Target, a reactive intermediate/imine deaminase: MKRVIFTNNAPAPIGPYSQAIENNGMLFISGQVPIDPATGKIVEGSIAEQTRQVMENIRAIVNAANFGNDLSKILKCTIYLSDMSLFGAMNEVYGTYFPTQPPARAAFAVKGLPLGALVEIEAVAMR

Starting antibody Fv: VH: QVQLVQSGAEVKKPGASVKVSCKAFGYTFTDYLIHWVRQAPGQGLEWVGWIHPEYDVTNYAQKFQGRVTMTRDTSISTAYMELSRLRSDDTAVYYCARNIGDTLPLGIWGQGTMVTVSS VL: DIQMTQSPSSVSASVGDRVTIACRASESINNALNWYQQRPGKAPQLLIYAADDLESGVPSRFSGSGSGTDFTLTINSLQPEDFATYYCQQGSSLLITFGGGTKLEIK

Folding the sequences together gives this model.
Amino acid sequence: MKRVIFTNNAPAPIGPYSQAIENNGMLFISGQVPIDPATGKIVEGSIAEQTRQVMENIRAIVNAANFGNDLSKILKCTIYLSDMSLFGAMNEVYGTYFPTQPPARAAFAVKGLPLGALVEIEAVAMR
Amino acid sequence: QVQLVQSGAEVKKPGASVKVSCKAFGYTFTDYLIHWVRQAPGQGLEWVGWIHPEYDVTNYAQKFQGRVTMTRDTSISTAYMELSRLRSDDTAVYYCARNIGDTLPLGIWGQGTMVTVSS
Amino acid sequence: DIQMTQSPSSVSASVGDRVTIACRASESINNALNWYQQRPGKAPQLLIYAADDLESGVPSRFSGSGSGTDFTLTINSLQPEDFATYYCQQGSSLLITFGGGTKLEIK
């Protein structure tokens, strides 16, 4: 039975999707953009600030799903960038969230991202 | 057919409140934001705020904080905007609109509701 | 708040002319810029989204360009039905904002 995950500590959906869906101990996390849920804005700053906000949005969803407050349960991240020149700075911040055993990953550039974001990250976790 | 249908024109005195309705047709009402945008006579478009109908989450433009309340009734797919302590400069056409994509293009607009505030 | 500045505020042109309208954001909005046409007495209608993507049914004489802070709407070979007011709007924030509008008048 799929369970819909929602928290006010991550951006609300703006279309036909959920922040995350849990079923049988697997958590499928919708791509997170760097919106501060308190302000409704893409955070000010460069790719580093945006990446941090994305990872904190993922953390909030993981916590709301009862998968803990660290990100150790994440098995896969897919990273979308507006331009590959952003990869190095994104990667520096991203890495601080996975001090050991980082998840499987894909990273690549796309034509455009929601709200004109520089970065979006989706993830899969398992209990 | 996706459409938004608004309540009729209102005439109010300064200090009163007005509540405008916006009924959605042809899509899942709870899946999208409903935005409210106003336009004073001869002036440009001014965003008032939005409501997320599923979660009852709202955001308002700073100018309207404390005077606007957005609500909805999901059983009848209807959003509401209430503006209180009306002033003559609140005279405007008030539109509801829905986003159609991720850069927040407002592709679906109601027909507009004229609100006139005069003594 | 992200401020949107349109220029010019009005422009007079003839049928067949090429017209450009500028829109500037107070901070980078990447490609989250949308354009609307509003005819007198009507609700706005979406023309262009994500800076350069035409909405369905919009004639190809309309085009958009730009990214970051500077954006342009171009109308090639102006037609009688194009005399209207045009607005830009940023969609980079859930707190959206519009430009002040550009009224396109027949010369």

The site was mostly loops. Binder residues carry H: or L: for the heavy or light chain, target residues have no prefix, and numbering is sequential along each chain. The heavy chain lay against F6 and the P13 to P16 stretch, CDR-H3 and the light chain met around P114 to G116, and CDR-L3 reached I35, G40 and K41. All structures and binding effects here were computed, not measured.

The predicted effect of H:T103D on binding was favorable. The CDR-H3 threonine had only grazed L113, L115 and G116, whereas aspartate packed against P114 and hydrogen-bonded to the L115 backbone. Neighboring H:D102 lost its own backbone bond to L115, so the new arrangement seemed to grip the same loop better. This variant became the running best.

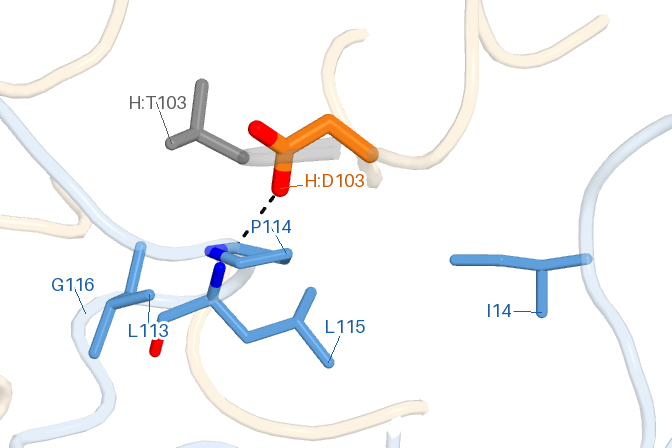
H:T103D near P114 and L115, with the old side chain gray, the new one orange and target residues blue. Each close-up shows one of several predicted models, with close polar atoms joined by dashes; the text follows the consensus of the predictions, so the two can differ.

The modeled complex suggested that H:Y55G greatly loosened binding relative to the running best. The CDR-H2 tyrosine had rested on F6 and P13, both natural partners for an aromatic ring. Glycine offered no side chain to replace it, and the variant had no reliable pose.

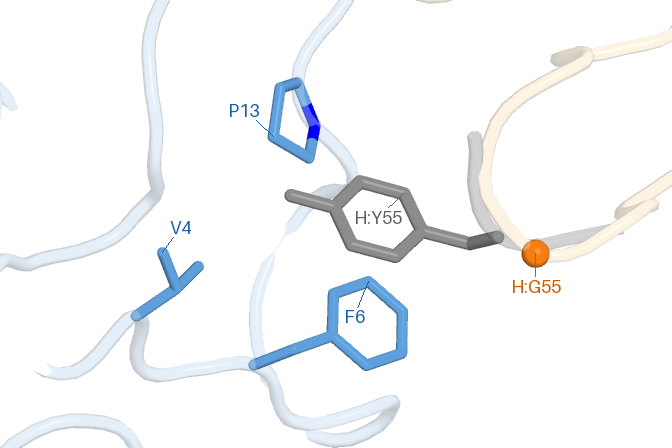
H:Y55G with V4, F6 and P13.

In simulations, the L:S92Y variant was predicted to bind far less favorably. In the running best, this CDR-L3 serine shared a backbone-to-backbone hydrogen bond with I42. Such a close approach may have left no room for a ring, though the tyrosine could not be placed with confidence.

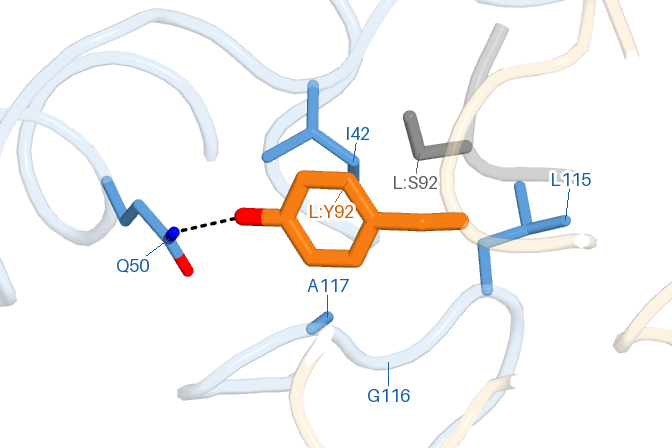
L:S92Y with I42, Q50, L115 and G116.

As for H:Y55V, predicted binding got worse. Valine kept the contact with F6 but lost P13, presumably being too short to span both. Across the interface, K41 gained packing from L:L95 but lost its contact with L:I2 and its salt bridge to L:E27. Tyrosine stayed.

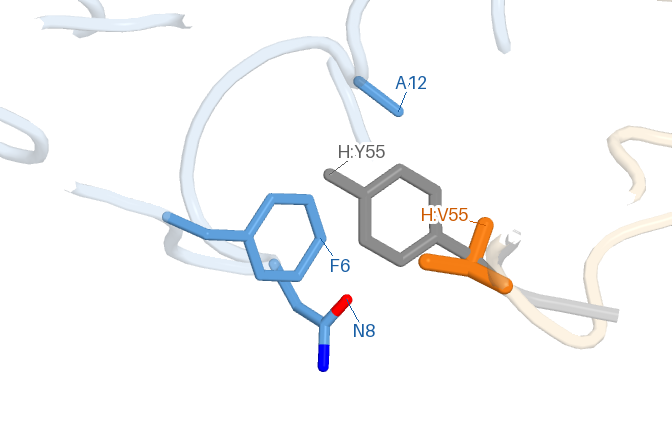
H:Y55V with F6, N8 and A12, the old binder superimposed on the new pose.

Introducing L:S92L sharply lowered the expected affinity. No dependable pose emerged to show what became of the backbone bond to I42. With both leucine and tyrosine doing badly in place of serine, bulk looked a likelier cause than aromaticity.

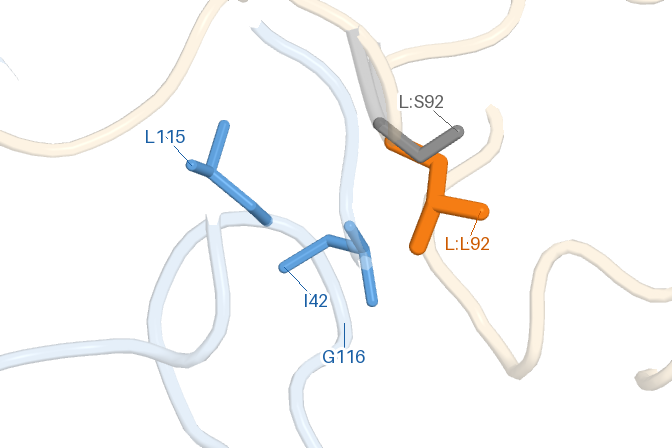
L:S92L with I42, L115 and G116.

H:H52Q had a favorable computed effect on binding. Histidine and glutamine at this CDR-H2 position both hydrogen-bonded to the P13 backbone, so the contacts alone did not explain the gain. Proline's backbone can only accept a hydrogen bond, and the flexible glutamine may have met its carbonyl at a better angle. The mutation joined H:T103D in the running best.

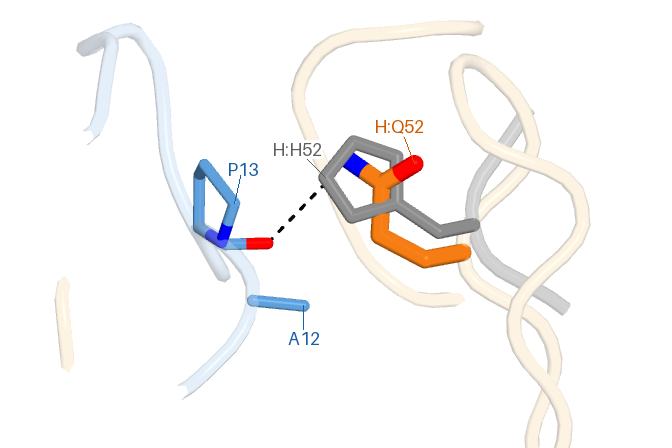
H:H52Q beside A12 and P13.

The modeled complex suggested that L:I96L left binding about the same. Neither isomer made a lasting target contact from this CDR-L3 position, which probably explained the indifference, although H:D103 did lose its packing on P114. The mutation was not carried forward.

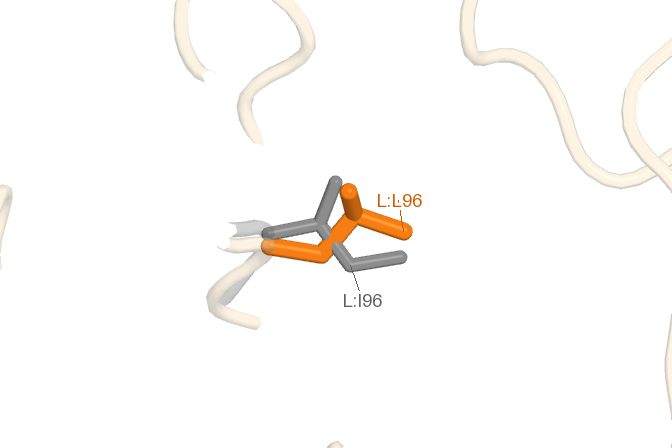
L:I96L, with no target residue near enough to be drawn.

The H:L104F variant was computed to bind much less favorably than the running best. The CDR-H3 leucine had packed against L115. Phenylalanine kept that contact and added I14, but H:D102 came off Y17. The larger, rigid ring may have reached its extra partner only by disturbing the fit of the loop.

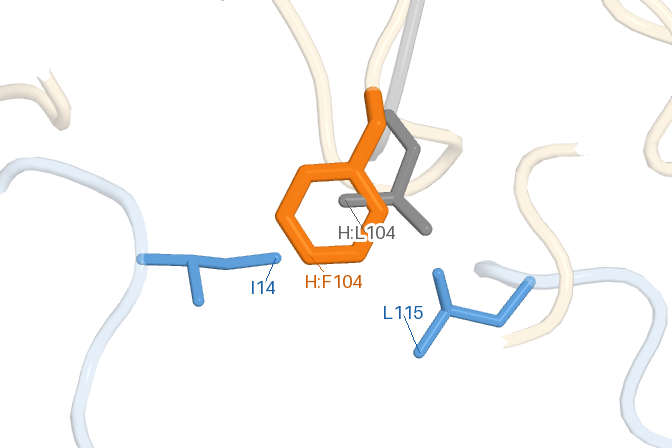
H:L104F with I14 and L115.

When it came to H:Y55V, now on the background containing H:Q52, predicted binding got far worse. Valine again held F6 and let go of P13. This time no other contacts changed, which pointed more directly to the missing ring as the cause.

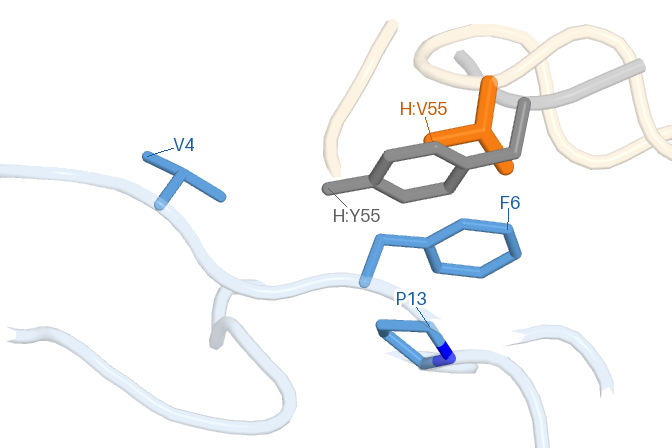
H:Y55V with V4, F6 and P13.

Putting L:A32M into the binder lowered its computed affinity. Methionine packed on L115 from CDR-L1, just as alanine had. Elsewhere H:V57 picked up F6, but H:D103 lost P114 and L:L94 lost I35. The longer side chain probably acted as a wedge where a methyl group had been enough, and alanine was retained.

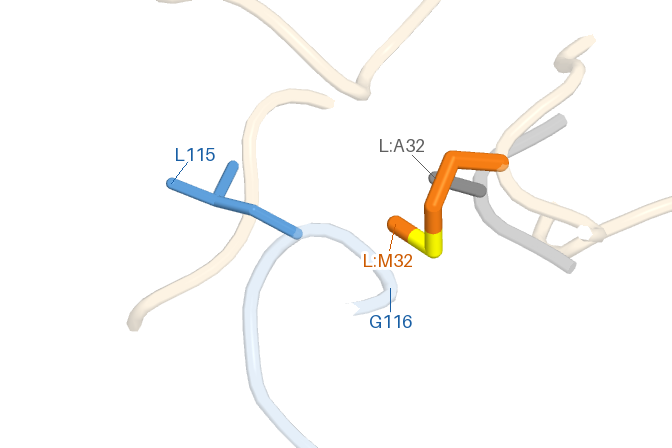
L:A32M beside L115 and G116.

The predicted effect of H:Q52N was strongly unfavorable. Asparagine still hydrogen-bonded to the P13 backbone, while L:L94 lost its packing against I35. With one methylene less, the amide may have kept its bond only by shifting the binder, though the contacts hardly accounted for so large a penalty.

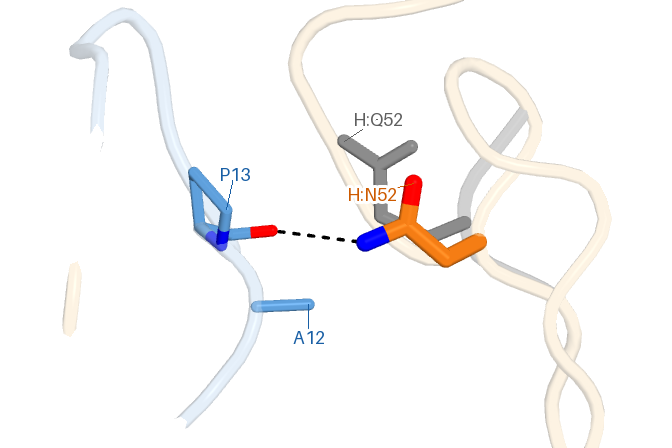
H:Q52N beside A12 and P13.

The modeled complex indicated that H:Y55G, this time alongside H:Q52, loosened binding severely. Where tyrosine had covered F6 and P13, glycine made no persistent contact. CDR-H1 also lost two holds on G15, the backbone bond from H:D31 and the packing from H:Y32, suggesting that the ring helped seat the neighboring loop too.

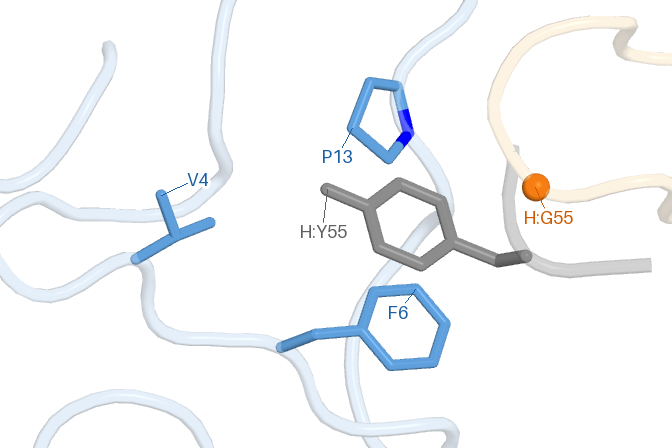
H:Y55G near V4, F6 and P13.

In simulations of the complex, the L:L94I variant was predicted to bind less favorably than the running best. Isoleucine preserved this CDR-L3 residue's packing and backbone hydrogen bond with G40, but lacked leucine's contact with I35. Moving the branch closer to the backbone apparently left a shape less able to meet that hydrophobic side chain.

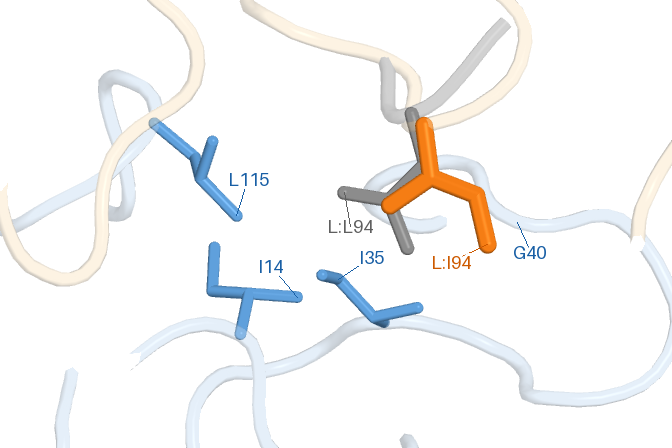
L:L94I with I14, I35, G40 and L115.

With L:L94K, expected binding got much worse. Leucine had engaged I35 and G40, whereas the lysine variant gave no trustworthy pose. The cost of burying a charge against a nonpolar patch was a plausible reason.

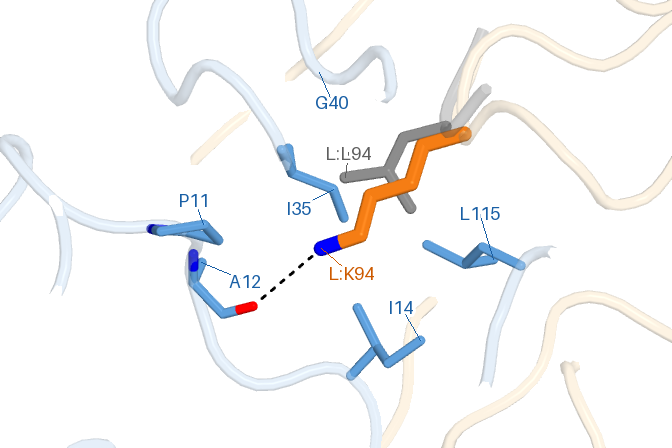
L:L94K near I14, I35, G40 and L115.

Introducing L:L95S raised the predicted affinity. The CDR-L3 leucine had merely brushed T39 and G40, and serine made no stable target contact, so no new interaction explained the gain. A small polar residue may simply have suited the loop better than an underused hydrophobic one. The mutation was kept.

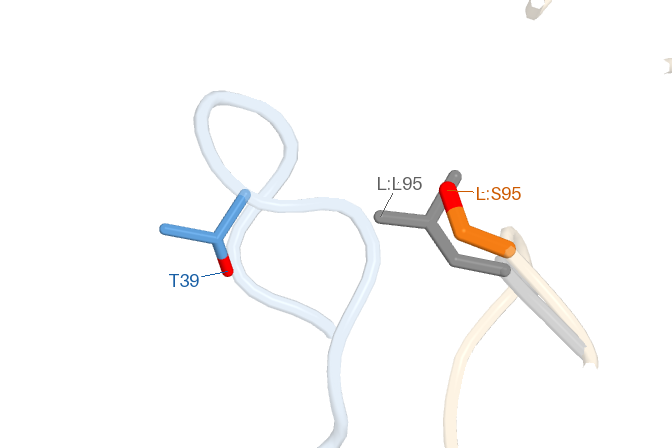
L:L95S near T39.

The best design overall was H:T103D+H:H52Q+L:L95S, predicted to bind far better than the start and with a confidently modeled interface.

Its sequence: VH: QVQLVQSGAEVKKPGASVKVSCKAFGYTFTDYLIHWVRQAPGQGLEWVGWIQPEYDVTNYAQKFQGRVTMTRDTSISTAYMELSRLRSDDTAVYYCARNIGDDLPLGIWGQGTMVTVSS VL: DIQMTQSPSSVSASVGDRVTIACRASESINNALNWYQQRPGKAPQLLIYAADDLESGVPSRFSGSGSGTDFTLTINSLQPEDFATYYCQQGSSLSITFGGGTKLEIK

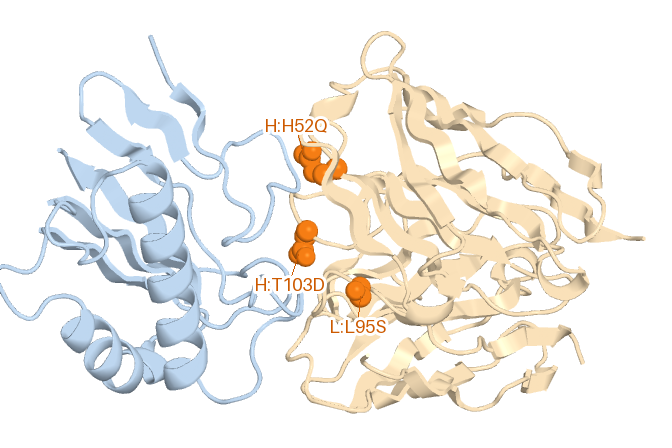
The whole final complex, with the target pale blue, the binder pale orange and the side chains of H:T103D+H:H52Q+L:L95S as orange spheres.

Taken together, the predictions favored hydrogen bonds to the target's loop backbones, backed by closely fitted nonpolar packing. The preferred polar residues were glutamine at H:52 for P13, ahead of histidine or asparagine, and aspartate at H:103 for L115. The packing called for tyrosine at H:55 across F6 and P13, leucine at L:94 against I35 and G40, and leucine at H:104 with alanine at L:32 around L115. Backbone bonds from H:D31, H:N99 and L:N30 also featured in the final interface, though those positions were never varied.

Serine was favored at both L:92, whose backbone met I42, and L:95, which lay clear of the target. The predictions argued against adding bulk at L:92, L:32 or H:104, trimming H:55 or H:52, and putting a beta-branch or a positive charge at L:94.